# Tuning an antibody Fv against a UPF0033 domain

The target is a UPF0033 domain-containing protein from Sutterellaceae. Its binding site combines a short loop, a helical stretch rich in methionine and lysine, and a second, more polar helical face.

Target sequence: MEDLTVNSEIDTKGTKCPMPMLKTKKALAKMLSGEVLRILATDPHAEIDLKQFAQQTGHEFISSNLEDGVYVILMRRK

The starting binder is an antibody Fv: VH: QVQLQESGPGLVKPSETLSLTCTVSGGSITNSYLQLTWIRQSPGKGLEWIGHIIHGGETYYNPSLKSRLTISIDTSKTQFSLKLSSVTAADTAIYYCVRVDALTTEFIWGQGTMVTVSS VL: DIQMTQSPSSLSASVGDRVTITCQASQDKVDYLNWYQQKPGKAPKLLIYDTDSLQTGVPSRFSGSGSGTDFTFTISSLQPEDIATYFCQHLSSSSTAFGGGTKVEIK

A model of the two together, with the target as the first chain:
Amino acid sequence: MEDLTVNSEIDTKGTKCPMPMLKTKKALAKMLSGEVLRILATDPHAEIDLKQFAQQTGHEFISSNLEDGVYVILMRRK
Amino acid sequence: QVQLQESGPGLVKPSETLSLTCTVSGGSITNSYLQLTWIRQSPGKGLEWIGHIIHGGETYYNPSLKSRLTISIDTSKTQFSLKLSSVTAADTAIYYCVRVDALTTEFIWGQGTMVTVSS
Amino acid sequence: DIQMTQSPSSLSASVGDRVTITCQASQDKVDYLNWYQQKPGKAPKLLIYDTDSLQTGVPSRFSGSGSGTDFTFTISSLQPEDIATYFCQHLSSSSTAFGGGTKVEIK
């Protein structure tokens, strides 16, 4: 992974559908094309949904790492 | 355009089971980012959340109703349903179904159906 | 469970007035706070989502703000078509709760 600048971060830990998606969508809508969003989630289904969201919308799903029960997800605003 | 329509009997006798169906047209009920919800509204209590269902069949129920409540999905008919057993006059309300689509940020309500619990 | 206490229960104001409605959560655990408008015989219509985001097609005279337990809905200049009942909603992944509503009338 190259040196990435994270432009914004949202915390969706402890939530399930539809909250991780709704919060992510709101955050991306405030961002410029090419900017990177970090998303913190604990629901494994949030990771799956955000991959689908990226594929359907054209946002880039950069990475997901699980650290101490927390998914640390990076997405790039299309 | 996605539309929701509640259907079921408008009159239910005390102690019986209230059964309602929400028919969804113009959209899916199987996408993983959907929340499918039942809400009711009565003159005395305002808007009250009944419960909802998400992908995989996971359900969340209002604790005050949980012991009497079942919410389910029928994907073949593009419908989701509410069953509330052992009804009383306190269950008289307008019942709404709601589809929350996180991808589009759409919160689509049905038109509502009046259900009266009376002898 | 989080309960939402909405006030006032009703108000009467003149066209052009600034109207303010408040909702207070019983705990500082509000995940997603929405505001709805409901006209007689109609389903509620979403106006504001996630505290302060204006839904598509909703006039800019409507706004929301707040954090923690205290949330505010404002109509900057009341119009005749704004006669309705307004509700806040706390939405979470495991539950939802509504405020008791505020009936807004024109003097």
């Amino acid at each position: 992974m190259e040196d990435l600048t994270v432009n914004s971060e949202i915390d969706t830990k402890g939530t399930k559908c539809p909250m991780p998606m709704l919060k992510t969508k709101k955050a991306l809508a405030k961002m410029l094309s090419g900017e990177v969003l970090r998303i913190l989630a604990t629901d494994p289904h949030a990771e799956i949904d955000l991959k689908q969201f990226a594929q359907q919308t054209g946002h880039e799903f950069i990475s997901s790492n699980l650290e101490d029960g927390v998914y640390v997800i990076l997405m790039r605003r299309k | 355009q996605v539309q929701l329509q509640e259907s079921g009997p408008g009159l239910v006798k005390p102690s019986e089971t209230l059964s309602l169906t929400c028919t969804v047209s113009g959209g899916s009920i199987t996408n993983s980012y959907l929340q499918l919800t039942w809400i009711r509204q009565s003159p005395g209590k305002g808007l009250e959340w009944i419960g909802h269902i998400i992908h995989g069949g996971e359900t969340y129920y209002n604790p005050s109703l949980k012991s009497r409540l079942t919410i389910s999905i029928d994907t073949s008919k593009t419908q989701f349903s509410l069953k509330l057993s052992s009804v009383t006059a306190a269950d008289t309300a307008i019942y709404y179904c709601v589809r929350v689509d996180a991808l589009t940020t759409e919160f689509i309500w049905g038109q509502g159906t009046m259900v009266t619990v009376s002898s | 469970d989080i309960q939402m206490t909405q006030s006032p229960s009703s108000l009467s104001a003149s066209v052009g007035d600034r109207v303010t409605i408040t909702c207070q959560a019983s705990q500082d655990k509000v995940d997603y706070l929405n505001w709805y408008q409901q006209k007689p015989g109609k389903a509620p219509k979403l106006l504001i989502y996630d505290t302060d985001s204006l839904q598509t097609g909703v006039p800019s005279r409507f706004s929301g703000s707040g954090s923690g337990t205290d949330f505010t809905f404002t109509i900057s200049s009341l119009q005749p078509e704004d006669i309705a009942t307004y509700f806040c909603q706390h939405l979470s992944s495991s539950s939802t709760a509504f405020g008791g509503g505020t009936k807004v009338e024109i003097k």

Residues are numbered sequentially along each chain. Binder positions are labelled heavy or light, and the residues they touch are the target's. All structures and binding effects here are computed, not measured. Each variant is compared with the reference, the best design so far.

## Heavy Leu103Phe

Heavy Leu103, in CDR-H3, rests against Phe53 and hydrogen-bonds to Lys25 through its backbone. With phenylalanine, computed binding goes up, and this variant becomes the reference. The ring keeps those contacts and adds Met21, Gln52 and Gln56. It probably fills the space between the helices more fully, although heavy Tyr33 loses Met21 and light Leu91 loosens from Met19.

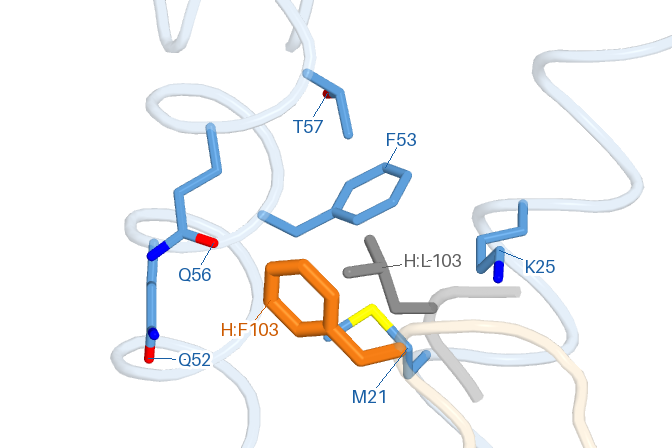
Heavy Leu103Phe beside Met21, Lys25, Gln52, Phe53 and Gln56, with the old side chain gray, the new one orange and target residues blue. These views use one predicted model apiece and draw its polar contacts as dashes; only those that persist from model to model count as bonds in the text.

## Light Ser92Asp

Light Ser92, in CDR-L3, only grazes Met19. Swapping in aspartate leaves computed binding about level. The new side chain is just as peripheral, and its charge finds no partner.

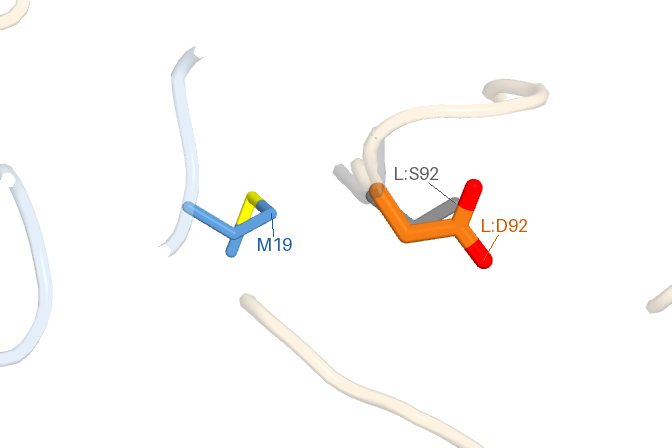
Light Ser92Asp near Met19.

## Light Tyr32Val

Light Tyr32, in CDR-L1, lies against Met19 and Leu22. Computed binding holds steady with valine. The smaller residue keeps Met19 but gives up Leu22, while light-chain gains elsewhere may offset lost heavy-chain packing.

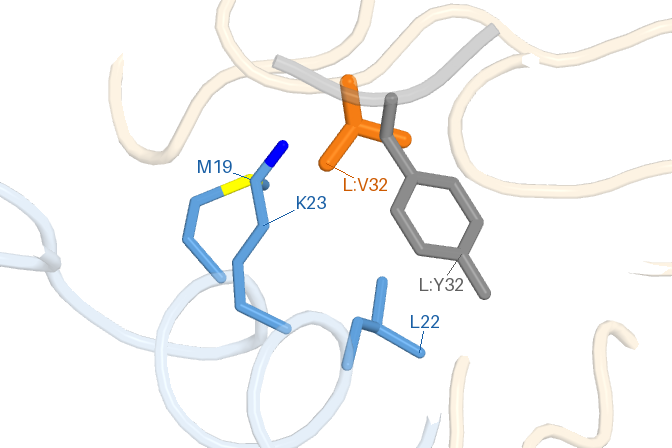
Light Tyr32Val with Met19, Leu22 and Lys23.

## Heavy Gln35Thr

Heavy Gln35, in CDR-H1, sits against Pro18. Shortening it to threonine sends computed binding down. Threonine merely brushes Cys17 and Pro18, and heavy Glu58 loses its packing against Lys16. Glutamine's length seems necessary to reach the target loop.

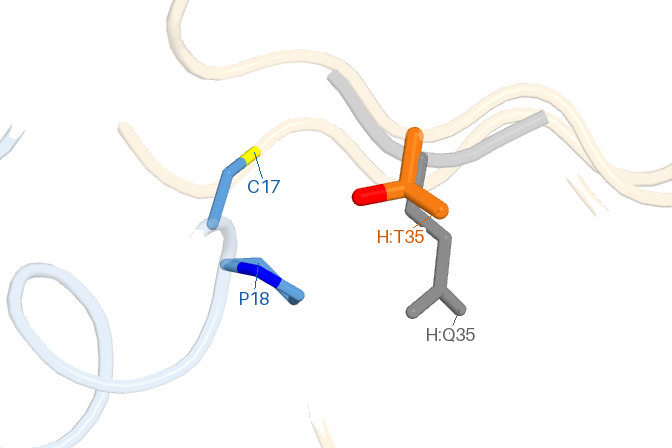
Heavy Gln35Thr next to Cys17 and Pro18.

## Heavy Ser32Met and light Leu91Pro

Heavy Ser32 hydrogen-bonds to Asp49, while light Leu91 skims Pro18, Met19 and Leu22. With methionine and proline in their places, computed binding goes down sharply. The variant has no reliable predicted pose, so its contacts cannot be read. Methionine lacks serine's hydroxyl and proline could distort CDR-L3, but their effects cannot be separated.

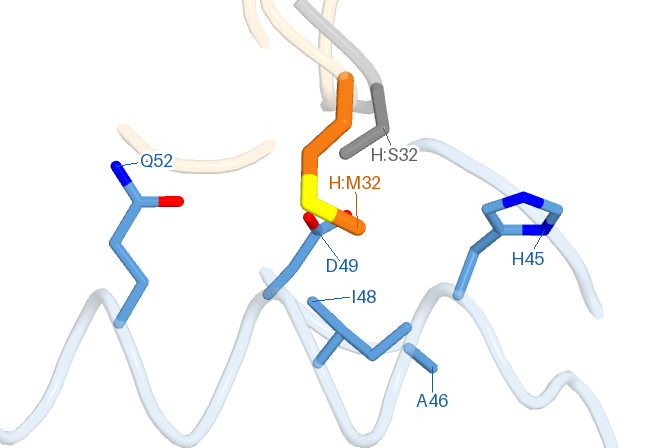
Heavy Ser32Met near His45, Asp49 and Gln52, with the variant overlaid on the reference pose.

## Heavy Phe103Met and light Asp50Glu

Heavy Phe103 touches Met21, Gln52, Phe53 and Gln56, and light Asp50, in CDR-L2, forms a salt bridge with Lys26. Changing them to methionine and glutamate makes little difference to computed binding. Methionine covers the same residues as the ring. Glutamate stays against Lys26 without the salt bridge, and a new hydrogen bond from light Ser53 to that lysine may compensate.

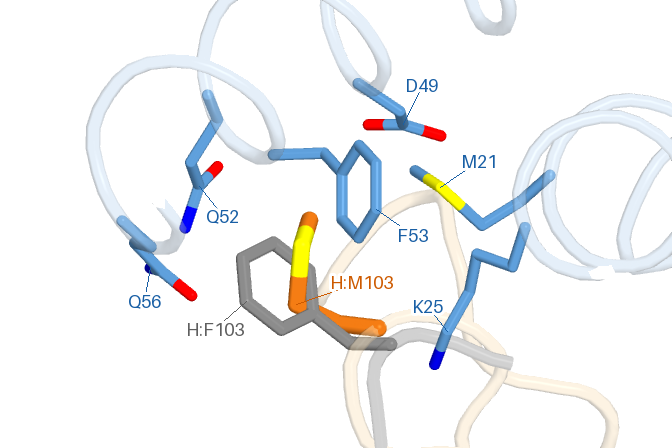
Heavy Phe103Met among Met21, Lys25, Gln52, Phe53 and Gln56.

## Heavy Ala102Leu and light Ser93Arg

Heavy Ala102 nestles against Pro18, Met21 and Leu22, with a backbone hydrogen bond to Lys25. Light Ser93 touches Thr15 and Lys16 and hydrogen-bonds to the latter's backbone. When they become leucine and arginine, computed binding goes down steeply.

The pose shifts. Leucine loses Met21 and Lys25, arginine engages Cys17 instead, and heavy Ser32 lets go of Asp49. Either larger side chain could be crowding the interface.

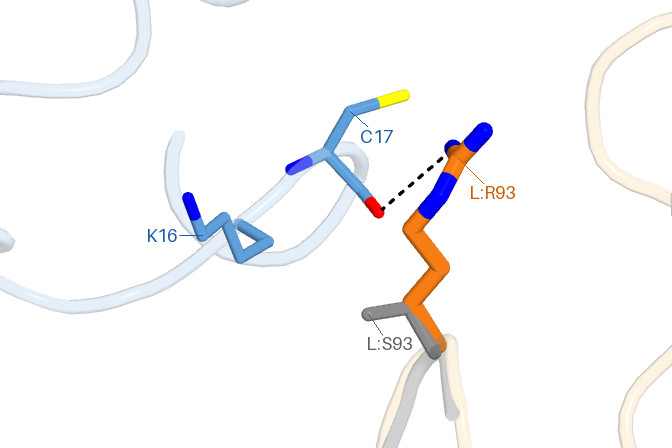
Light Ser93Arg by Lys16 and Cys17, with the reference binder overlaid on the variant's pose.

## Heavy Tyr33Gly and light Leu91Ala

Heavy Tyr33 leans on Asp49, and light Leu91 has only faint contacts around Met19. Trimming them to glycine and alanine leaves computed binding essentially unchanged. Both now touch the target lightly, and light Ser93 loses Lys16. Other residues may take up the slack, as heavy Phe103 reaches Asp49 and heavy Tyr60 hydrogen-bonds to Lys16.

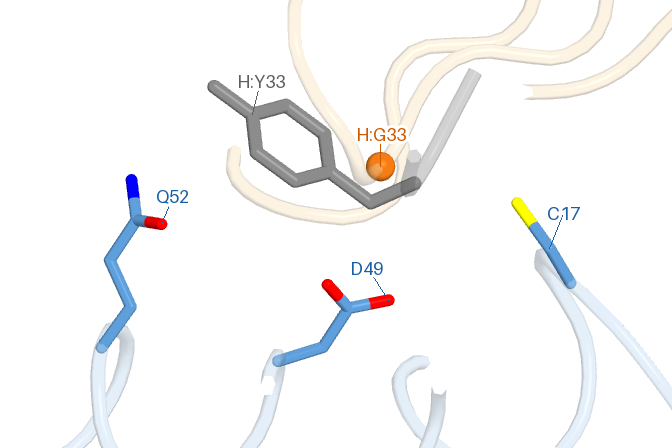
Heavy Tyr33Gly near Cys17, Asp49 and Gln52.

## Light Thr51Arg and light Ser93Ala

Light Thr51 just reaches Lys26, while light Ser93 holds the Lys16 backbone. With arginine and alanine, respectively, computed binding goes down. Arginine brings positive charge close to Lys26 and Lys30, and alanine still touches Thr15 and Lys16 but loses the hydrogen bond. Repulsion, the missing bond or both could be responsible.

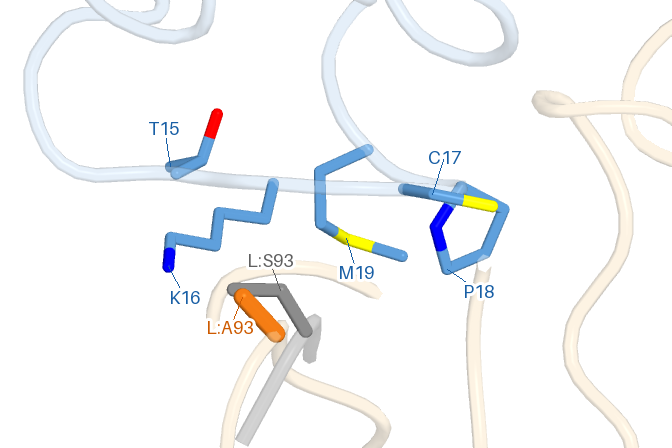
Light Ser93Ala beside the target segment from Thr15 to Met19.

## Heavy Tyr60Phe and light Asp52Thr

Heavy Tyr60, in CDR-H2, grazes Lys16, and light Asp52 forms a salt bridge with Lys26. Replacing them with phenylalanine and threonine makes computed binding go up, and both mutations enter the reference. Phenylalanine remains marginal, threonine has no stable contact, and light Asp50 loses its backbone hydrogen bond to Lys26. The contacts do not explain the gain, and neither mutation can be credited alone.

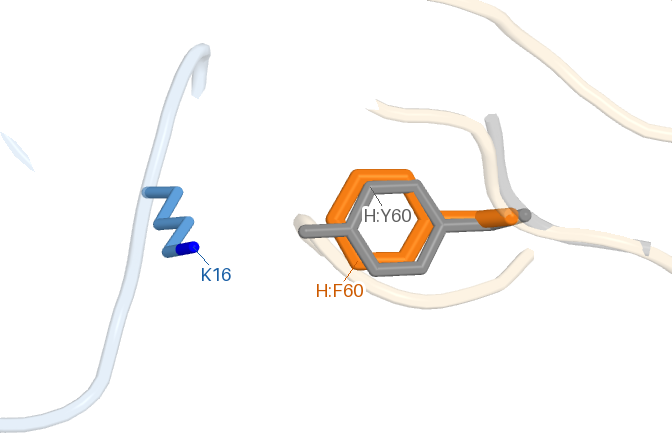
Heavy Tyr60Phe near Lys16.

## Heavy Phe103Met

Heavy Phe103 still spans Met21, Gln52, Phe53 and Gln56. With methionine as the sole mutation, computed binding stays about the same. Only the Gln56 contact is lost, and the backbone bond to Lys25 survives. A long, flexible hydrophobic side chain can apparently stand in for the ring.

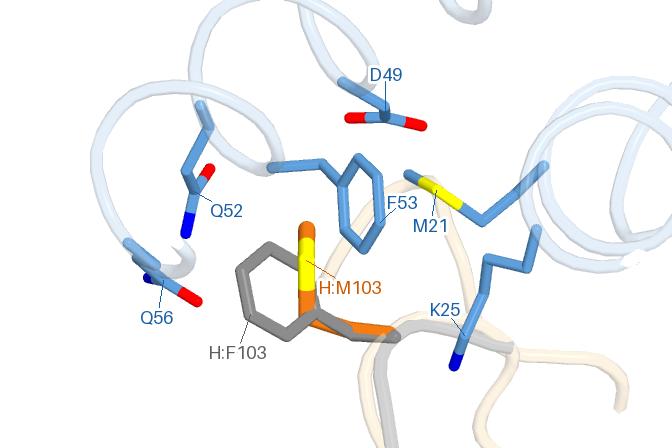
Heavy Phe103Met with Met21, Lys25, Gln52, Phe53 and Gln56.

## Heavy Phe107Tyr

Heavy Phe107, in CDR-H3, has no lasting contact with the target. Tyrosine adds just a hydroxyl, and computed binding goes down by a wide margin. The new residue brushes Leu22, while heavy Ser32, Tyr33 and Val100 lose their packing against His45, Asp49 and Pro18, respectively. The effect may be indirect, with the hydroxyl disturbing how the binding loops are supported.

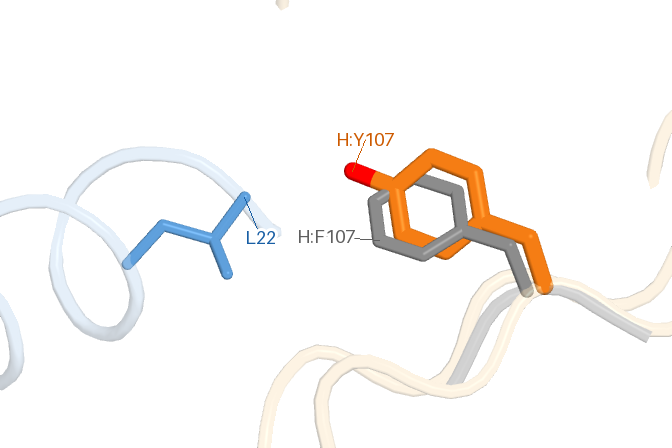
Heavy Phe107Tyr near Leu22.

## Light Ser92Asn

Light Ser92 lies at the fringe of Pro18 and Met19. Computed binding goes down when it becomes asparagine, which only skims Met19. The contacts offer no clear explanation, especially as the similarly sized aspartate is neutral on an earlier reference.

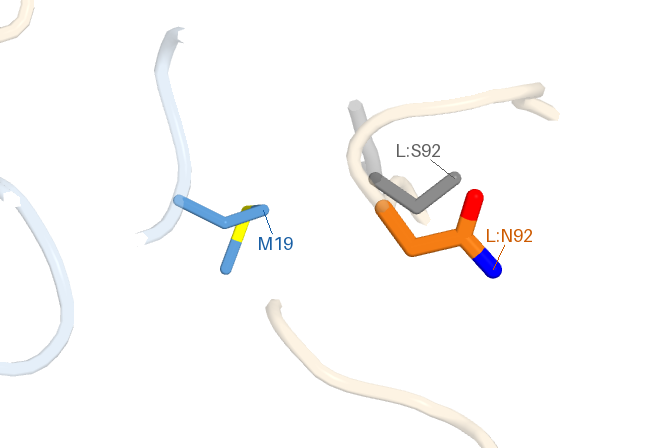
Light Ser92Asn beside Met19.

## Heavy Ala102Tyr and heavy Thr104Asp

Heavy Ala102 fits against Pro18, Met21 and Leu22, and heavy Thr104 lightly touches Lys25. Tyrosine and aspartate at these positions drive computed binding far down. Like leucine before it, tyrosine loses Met21 and the backbone bond to Lys25, while aspartate finds no steady partner. This repeated pattern suggests little room at heavy position 102, though neither substitution there is tested alone.

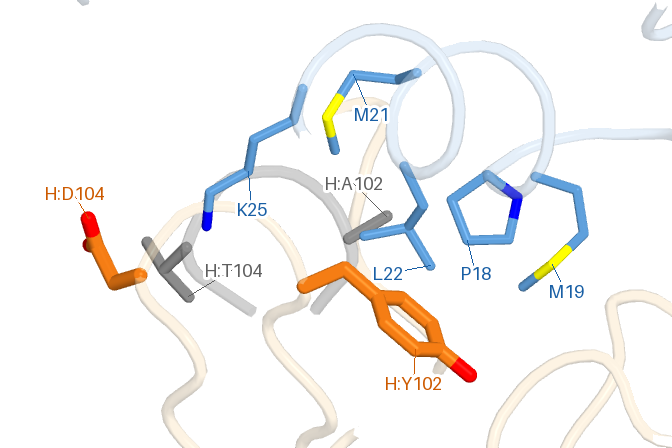
Heavy Ala102Tyr and Thr104Asp with Pro18, Met19, Met21, Leu22 and Lys25.

## Heavy Thr30Ile

Heavy Thr30, in CDR-H1, makes no consistent target contact. Computed binding scarcely moves with isoleucine. It also stays clear of the target, which probably explains the indifference.

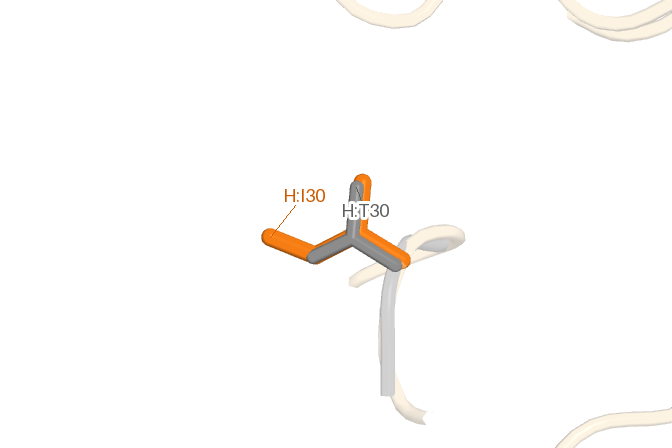
Heavy Thr30Ile, with no target residue close enough to draw.

## Heavy Ser32Asn and light Ser92Asp

Heavy Ser32 touches His45 and hydrogen-bonds to Asp49, while light Ser92 grazes Pro18 and Met19. With asparagine and aspartate, respectively, computed binding goes down. Asparagine loses both of serine's interactions and only brushes Cys17, Ile48 and Asp49, while aspartate remains peripheral. Since light Ser92Asp alone is neutral on an earlier reference, the heavy mutation is the likelier cause.

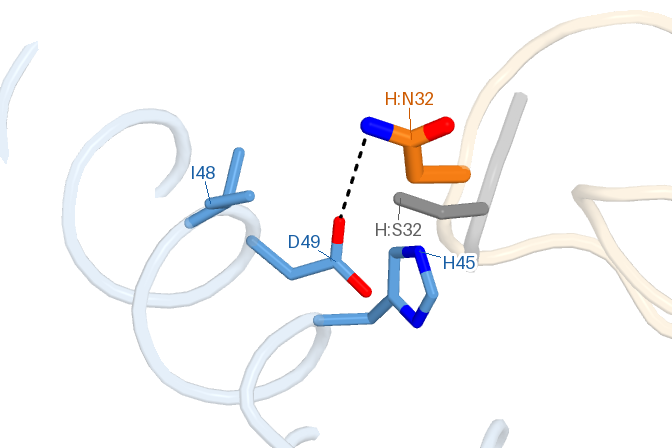
Heavy Ser32Asn near His45, Ile48 and Asp49.

## Heavy Asn31Ser and light Asp50Gly

Heavy Asn31 has no stable target contact, whereas light Asp50 lies against Lys26 and forms a salt bridge with it. On changing them to serine and glycine, computed binding goes up, making this the new reference. Serine stays off the target, glycine hardly reaches Lys26, and light Leu91 settles against Met19. Better hydrophobic packing might contribute, but that same contact also appears in variants that do not improve, so the cause remains uncertain.

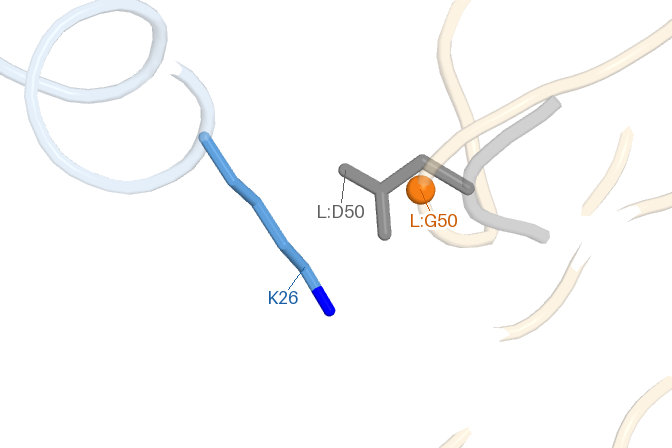
Light Asp50Gly next to Lys26.

## What this target wants

The best design carries heavy Asn31Ser, Tyr60Phe and Leu103Phe, plus light Asp50Gly and Asp52Thr. Its computed binding is far above that of the starting Fv, and its interface is predicted with confidence.

Final sequence: VH: QVQLQESGPGLVKPSETLSLTCTVSGGSITSSYLQLTWIRQSPGKGLEWIGHIIHGGETFYNPSLKSRLTISIDTSKTQFSLKLSSVTAADTAIYYCVRVDAFTTEFIWGQGTMVTVSS VL: DIQMTQSPSSLSASVGDRVTITCQASQDKVDYLNWYQQKPGKAPKLLIYGTTSLQTGVPSRFSGSGSGTDFTFTISSLQPEDIATYFCQHLSSSSTAFGGGTKVEIK

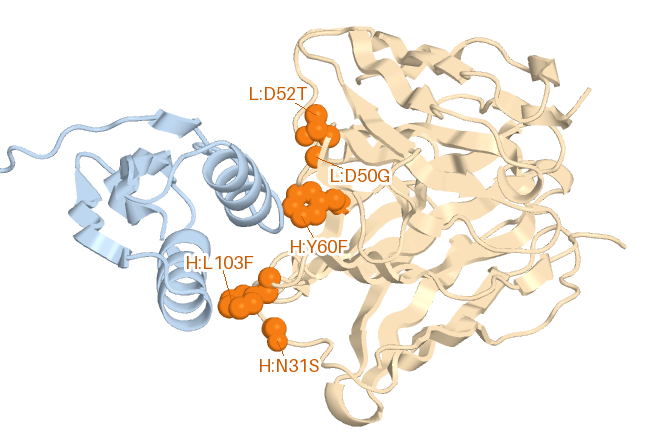
The final complex, with the target pale blue, the binder pale orange and side chains that differ from the start as orange spheres.

The predictions favor a CDR-H3 that pairs a small residue with a large one. Alanine at heavy 102 fits against Pro18, Met21 and Leu22, while phenylalanine or methionine at heavy 103 covers Met21, Gln52 and Phe53. Both positions hydrogen-bond to Lys25 through the backbone.

Around that core, they favor serine at heavy 32 for Asp49, a long glutamine at heavy 35 for Pro18, and probably serine at light 93 for the Lys16 backbone. Light Tyr32 and Leu91 cover Met19, though both tolerate smaller hydrophobic residues. The design retains salt bridges from heavy Glu58 to Lys16 and from light Asp31 to Lys23, neither tested by mutation, while those to Lys26 appear dispensable.

The predictions argue against tyrosine at heavy 107, threonine at heavy 35 and asparagine at light 92. Less firmly, because the evidence comes from paired mutations, they discourage bulk at heavy 32 and 102, proline at light 91, and added positive charge near Lys26.